User: What surface does this nanobody cover on PqqD, the pyrroloquinoline quinone biosynthesis protein from Pseudomonadota?

Target: MIGPDARPMLAKGVRLREDRVRGGHNLLAPEHVLRVNASSAAILALCDGARGIDEIAEILASTYQGERERIAQDVRALLADLMARRLVET

Starting nanobody: QVQLVESGGGLVQAGDSLRLSCAASGLVSRISQMGWFRQAPGREREFVASIEVNSGTTYGTDSVKGRFAISRDNAKNTMYLQMNSLKPEDTAVYYCAAQRLFNLNDDYDYWGQGTQVTVSS

Folding the sequences together gives this model.
Amino acid sequence: MIGPDARPMLAKGVRLREDRVRGGHNLLAPEHVLRVNASSAAILALCDGARGIDEIAEILASTYQGERERIAQDVRALLADLMARRLVET
Amino acid sequence: QVQLVESGGGLVQAGDSLRLSCAASGLVSRISQMGWFRQAPGREREFVASIEVNSGTTYGTDSVKGRFAISRDNAKNTMYLQMNSLKPEDTAVYYCAAQRLFNLNDDYDYWGQGTQVTVSS
């Protein structure tokens, strides 16, 4: 479970690149590639090691329909999966 | 739950146009992107075009080379695929699909039953 003080960031060597043909983004790592959609890429663009989950959710609530708490839950779920894959760290 | 229902398929001649519709119902506020896929017999399902619900940004595969145009009517929660200059190789079952917000990968979570498009020479 990601703690309340966590400040997530992309792991070393991981880059986010837009796919202009199909849409979405490629999360590029030394040993694999993972595709993410535009809304998930917006989460990852805010993962700079300086923002907590509540701040990320607050920013996204201005762009996407939904309650901040719901967005925060979605953010935590996405980031937990990516941490398990070693693509995001806190 | 989101339900997707396609319509507008049929039998046409090469060079003709056809417009497909996809009506979305249910929890449509949770959709981030809608798209069209097609599958010809003996082939894998392939991406055709998609549209981001929030921005209206569209994407399309090279094989439809500006012949197909995707659009969406937000008030009706309906996506369209305008198919112009149809060729026999466009013959396939066309599927409407949708992605939920904040999905980890580019998998589409919701799918329609498909509508047949047949283009005769």

Reply: It covers the target's strand at L34 to V36, the adjoining N37, and helical surface including S39, I43, Y64 and L78. The nanobody's CDR3 supplies most contacts, while CDR2 reaches the loop around target R22. Numbering is sequential along each chain, with no antibody scheme. All structures and binding effects here are computed rather than measured.

User: What do the CDR3 replacements N103K and N105G do?

Reply: Together they are predicted to stabilize the complex, and they become the baseline. Binder K103 keeps a backbone hydrogen bond to target S40 and adds backbone pairing with N37. Binder G105 pairs with the backbone of target R35, which the asparagine only grazed. Better main-chain pairing may explain the gain, but neither replacement can be credited alone.

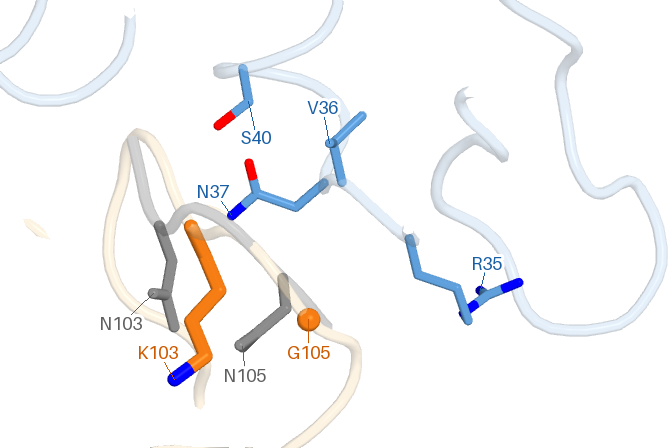
N103K and N105G near target R35, N37 and S40, with old side chains gray, new ones orange and target residues blue. These views use one predicted model apiece and draw its polar contacts as dashes; some don't hold up in repeat predictions, and the text doesn't count them.

User: What about S32V in CDR1?

Reply: It scores far below the baseline. Valine touches target S39 but cannot make serine's hydrogen bond to N37, and binder L104 loses contact with target V36. This spot probably needs a polar group.

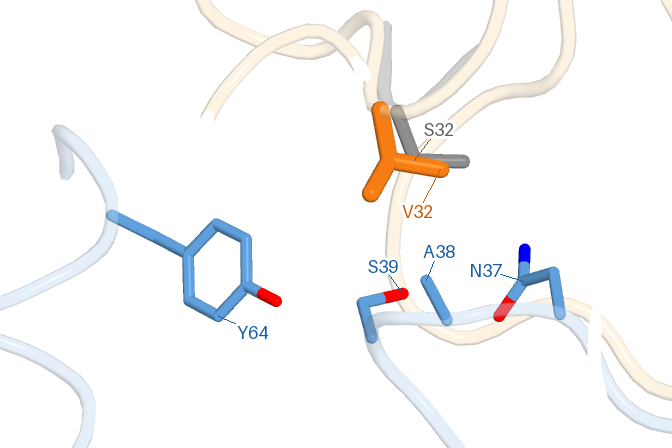
S32V beside target N37, A38 and S39.

User: And R30Y with S32I, both in CDR1?

Reply: The pair comes out far behind in the prediction. Binder Y30 still touches target R70 without the like charge, but I32 rests against target N37 with no hydrogen bond, and binder K103 loses its backbone pairing there. Those losses may outweigh gains such as a salt bridge from binder R100 to target D74.

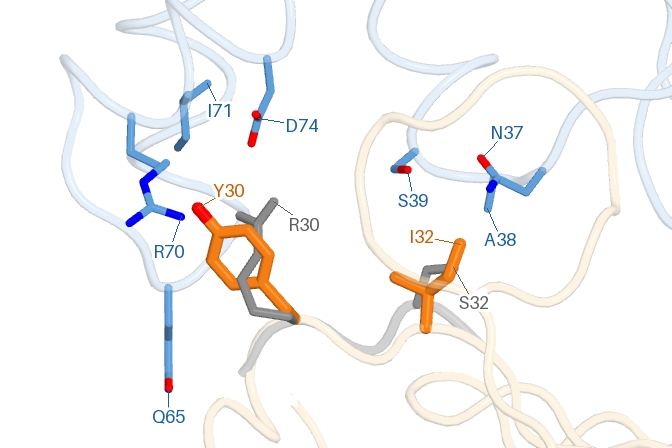
R30Y and S32I with target N37, S39, R70 and D74.

User: How does G105Q fare in CDR3?

Reply: It is expected to reduce affinity, so glycine stays. The backbone bond to target R35 survives, but binder K103 and L104 lose their close fit against target N37 and V36, respectively. Adding a side chain may shift the loop.

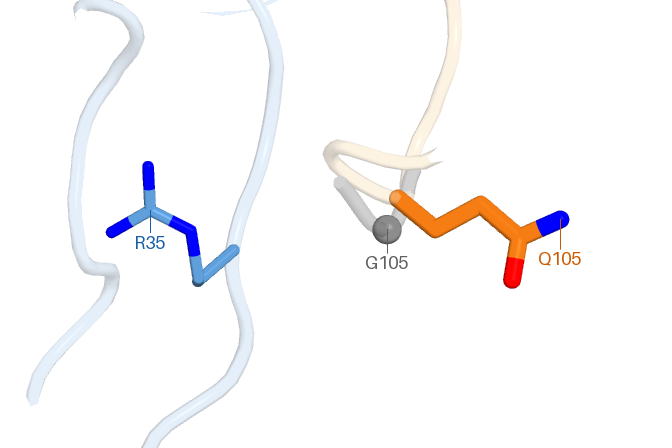
G105Q next to target R35.

User: What happens with S29E in CDR1 and L104F in CDR3?

Reply: This round scores below the baseline. Binder position 29 only brushes target Q65 either way. Binder F104 keeps target L34, L78 and L82 but trades V36 and D81 for R85. The ring may fit this largely nonpolar patch less well, though its effect is not isolated.

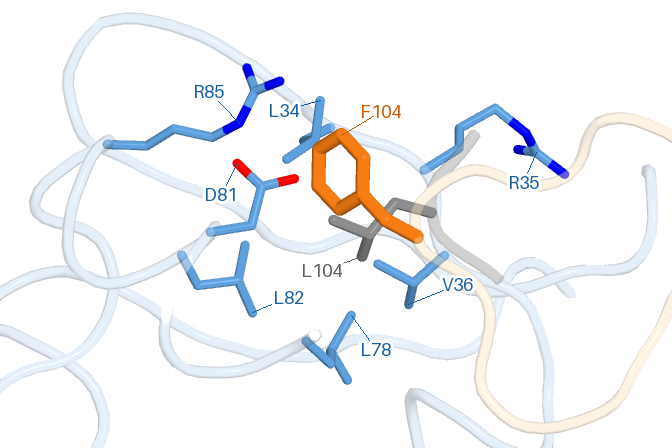
L104F among target L34, L78, L82 and R85.

User: What does S32D do?

Reply: It is predicted to stabilize the complex greatly and joins the baseline. Serine's hydrogen bond to target N37 gives way to bonds with both the backbone and side chain of S39, while contact with N37 remains. Target S39 lies near the start of a helix, where free backbone NH groups suit a carboxylate. That could also explain why nonpolar residues fare poorly here.

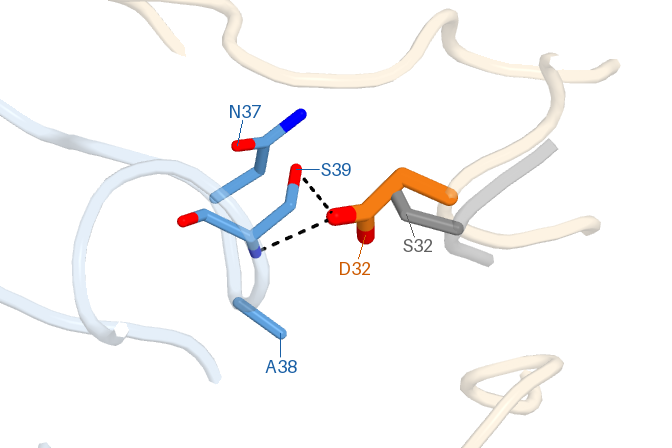
S32D beside target N37, A38 and S39.

User: How about L101M and F102L in CDR3?

Reply: They come out behind in the prediction. Binder M101 keeps target S39 and Y64 and adds L60, while binder L102 retains the ring's partners and adds target L60, V75 and L78. These broader contacts do not explain the setback.

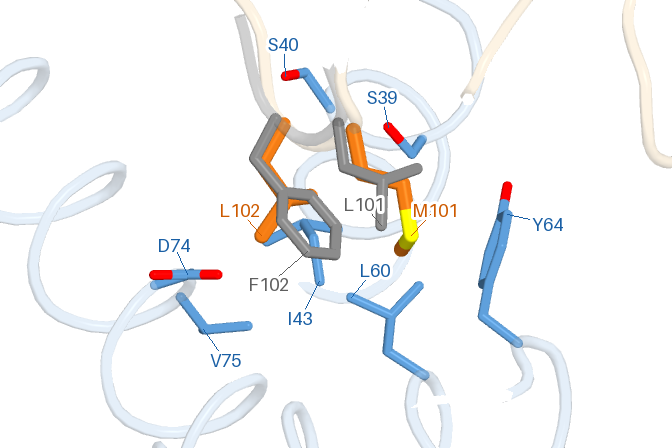
L101M and F102L with target S39, I43, L60 and Y64.

User: And L101F with D106N, in the same loop?

Reply: Affinity is expected to fall sharply. Binder F101 meets target S39 and Y64 as leucine does. Neutral N106 still lies against target R35 but gives up aspartate's salt bridges to R22 and R35. The lost charge is a plausible cause, though this round cannot separate the replacements.

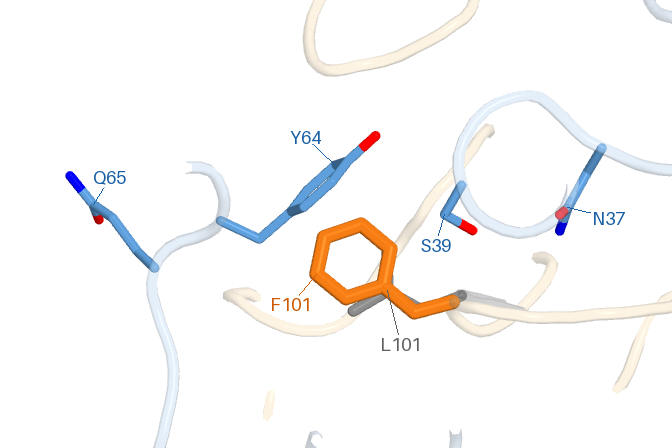
L101F near target N37, S39, Y64 and Q65.

User: What comes of L101P with L104H?

Reply: They are predicted to destabilize the complex severely. Binder P101 loses target Y64 and hardly reaches S39. Binder H104 gains a hydrogen bond to target D81 but leaves L78 and L82. Both give up nonpolar contact, and proline may also distort the loop.

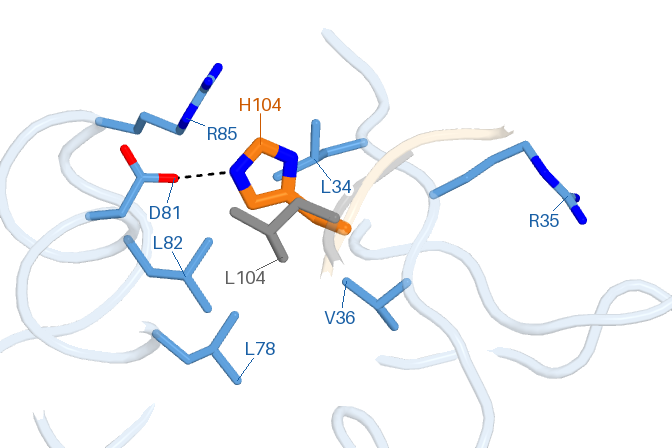
L104H among target L34, V36, L78 and D81.

User: What is the effect of Y59F in CDR2?

Reply: It scores level with the baseline, so tyrosine stays. The ring still touches target G23 and also meets R22, suggesting that the hydroxyl contributes little.

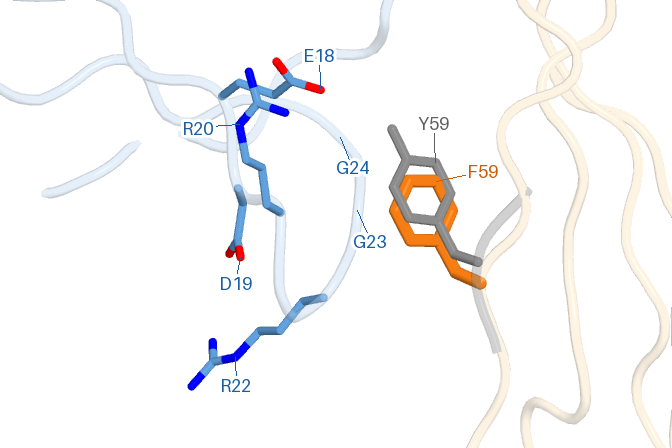
Y59F by target R20, R22 and G23.

User: What about S29R with L104I?

Reply: This pair is expected to enhance affinity and is carried forward. Where serine has no steady partner, binder R29 lies along target Q65 and hydrogen-bonds to its backbone. Binder I104 keeps target L34, L78, D81 and L82 but loses V36, and binder F102 gains target Y64. Arginine's reach may help, although the credit cannot be divided.

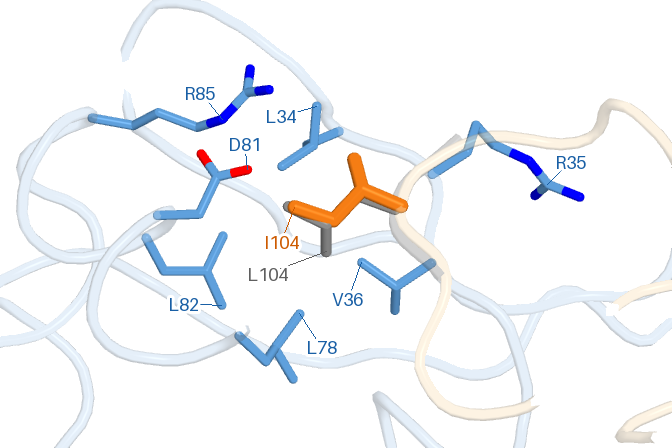
L104I among target L34, L78, D81 and L82.

User: How does R100K in CDR3 compare?

Reply: Predicted affinity is essentially unchanged, and arginine is retained. Either residue bonds to target N37 through its own backbone, which probably makes the swap easy to tolerate.

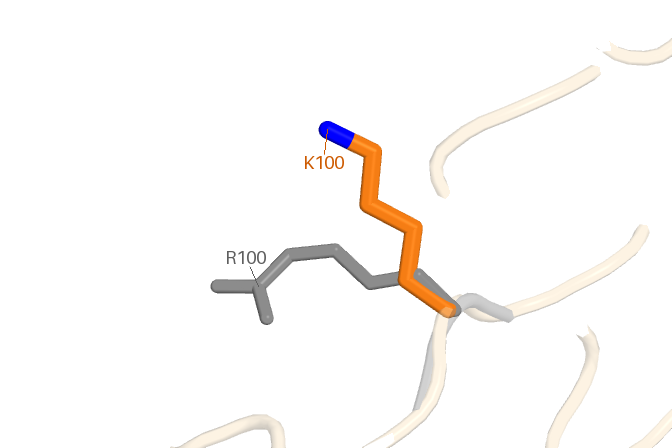
R100K, with no target residue close enough to be drawn.

User: And R29D together with N54D in CDR2?

Reply: The result scores below the baseline. Binder D29 loses the hydrogen bond to target Q65, while D54 gives up asparagine's contact with target Y64 and only skims T63. Either loss could be responsible.

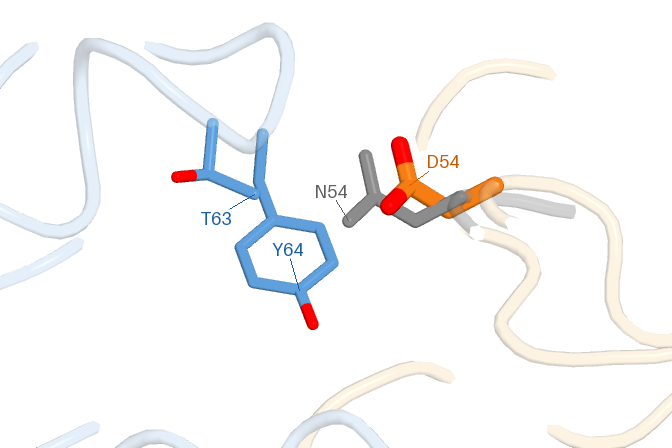
N54D near target T63 and Y64.

User: What does L101F do alone?

Reply: It is predicted to destabilize the complex. Contacts with target S39 and Y64 persist, but binder F102 loses target Y64 and I71, and binder D32 loses a bond to the backbone of target A38. The larger ring may crowd its neighbours. The steeper drop alongside D106N suggests that charge matters too, although the baselines differ.

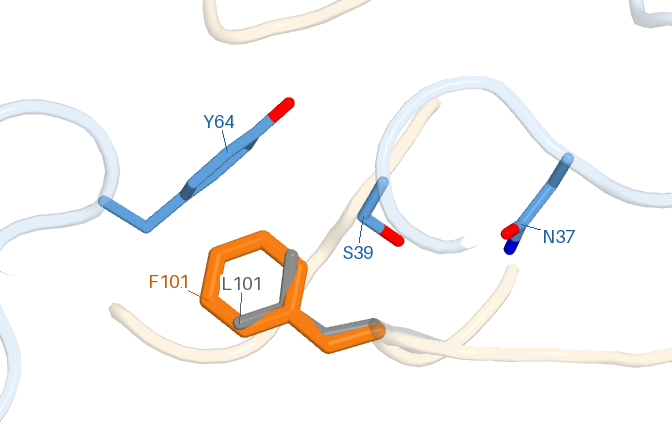
L101F beside target N37, S39 and Y64.

User: What about V53A in CDR2?

Reply: It comes out about even in the prediction and is not adopted. Neither side chain makes lasting contact with the target, which fits that result.

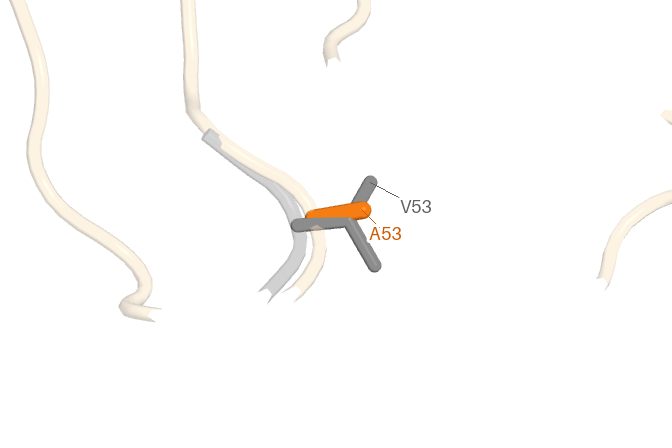
V53A, with no target residue near enough to be shown.

User: How do R29G and F102L fare together?

Reply: They are expected to reduce affinity. Binder G29 lacks arginine's bond to target Q65. Binder L102 exchanges target I43, Y64 and I71 for L60, V75 and L78, and neighbouring I104 loses target D81. Either replacement may contribute.

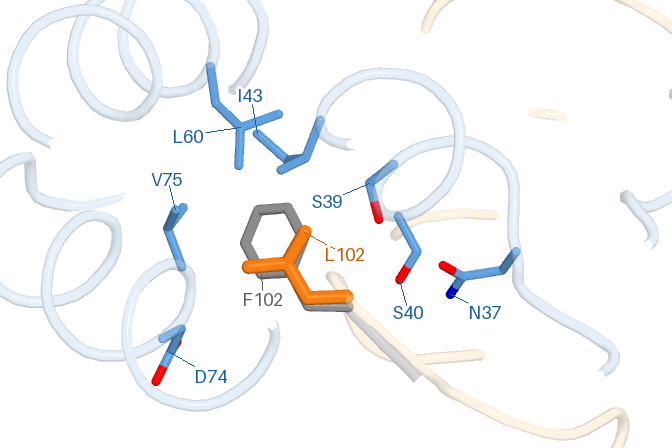
F102L with target S39, I43, L60 and V75.

User: And R29W?

Reply: Tryptophan scores below arginine. It rests against target Q65 and G66 without the backbone hydrogen bond. Binder R30 also loses contact with target R70, and binder D32 its bond to target A38, although binder D106 gains a salt bridge to target R22. A long, flexible hydrogen-bond donor seems to suit this position better than bulk.

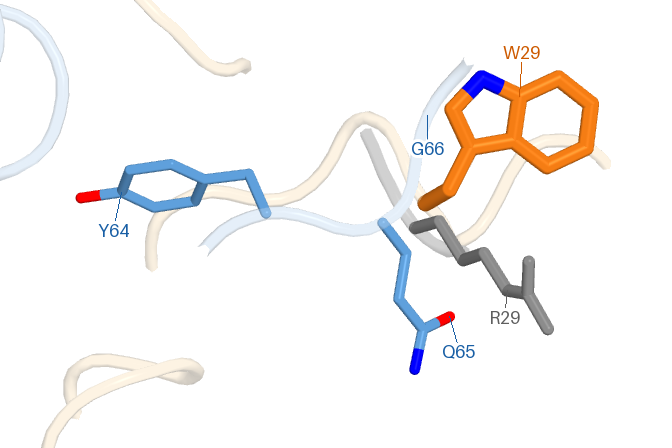
R29W by target Y64, Q65 and G66.

User: What does F102L do by itself?

Reply: It comes out behind in the prediction. The backbone bond to target S39 holds, but leucine again trades I43, Y64 and I71 for L60, V75 and L78. Binder R30 loses a salt bridge to target D74, while binder D106 gains one to target R22. Every round with leucine here falls behind, suggesting that the aromatic ring fits better between these helices.

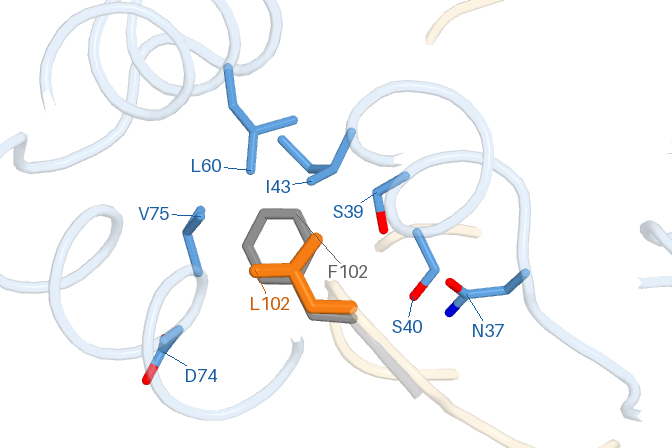
F102L near target S39, I43, D74 and V75.

User: Which design is best overall, and what does this target want from a binder?

Reply: The best carries S29R, S32D, N103K, L104I and N105G. It scores far above the start, and its interface is predicted with confidence.

Final nanobody: QVQLVESGGGLVQAGDSLRLSCAASGLVRRIDQMGWFRQAPGREREFVASIEVNSGTTYGTDSVKGRFAISRDNAKNTMYLQMNSLKPEDTAVYYCAAQRLFKIGDDYDYWGQGTQVTVSS

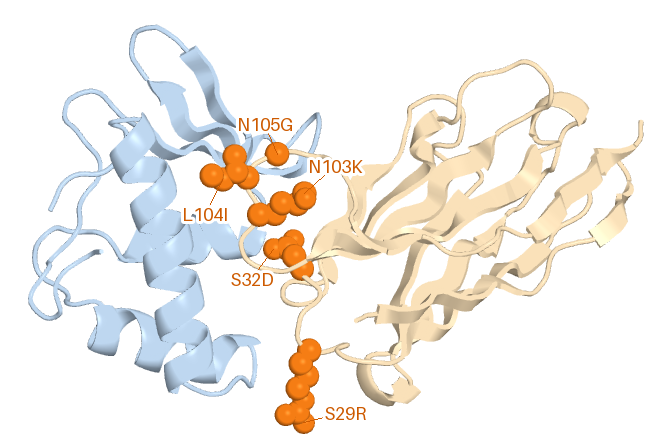
The whole final complex, with the target pale blue, the binder pale orange and side chains that differ from the start as orange spheres.

The predictions favor aspartate at binder position 32, hydrogen-bonded to the helix start at target A38 and S39, as the clearest single gain. They also favor arginine at 29, reaching the backbone of target Q65. In CDR3, they prefer K103 with G105 for backbone pairing with target N37 and R35, and probably an acidic residue at 106 beside target R35. Nonpolar contact comes from binder L101 against target Y64, an aromatic F102 between the helices, and isoleucine or leucine at 104 against target L34, L78 and L82.

On the binder, the predictions argue against nonpolar residues at 32, tryptophan at 29, phenylalanine at 101, leucine at 102 and glutamine at 105. Proline at 101 and rings at 104 also look unfavorable, though they appear only in paired replacements. Conservative changes at 53, 59 and 100 make little predicted difference.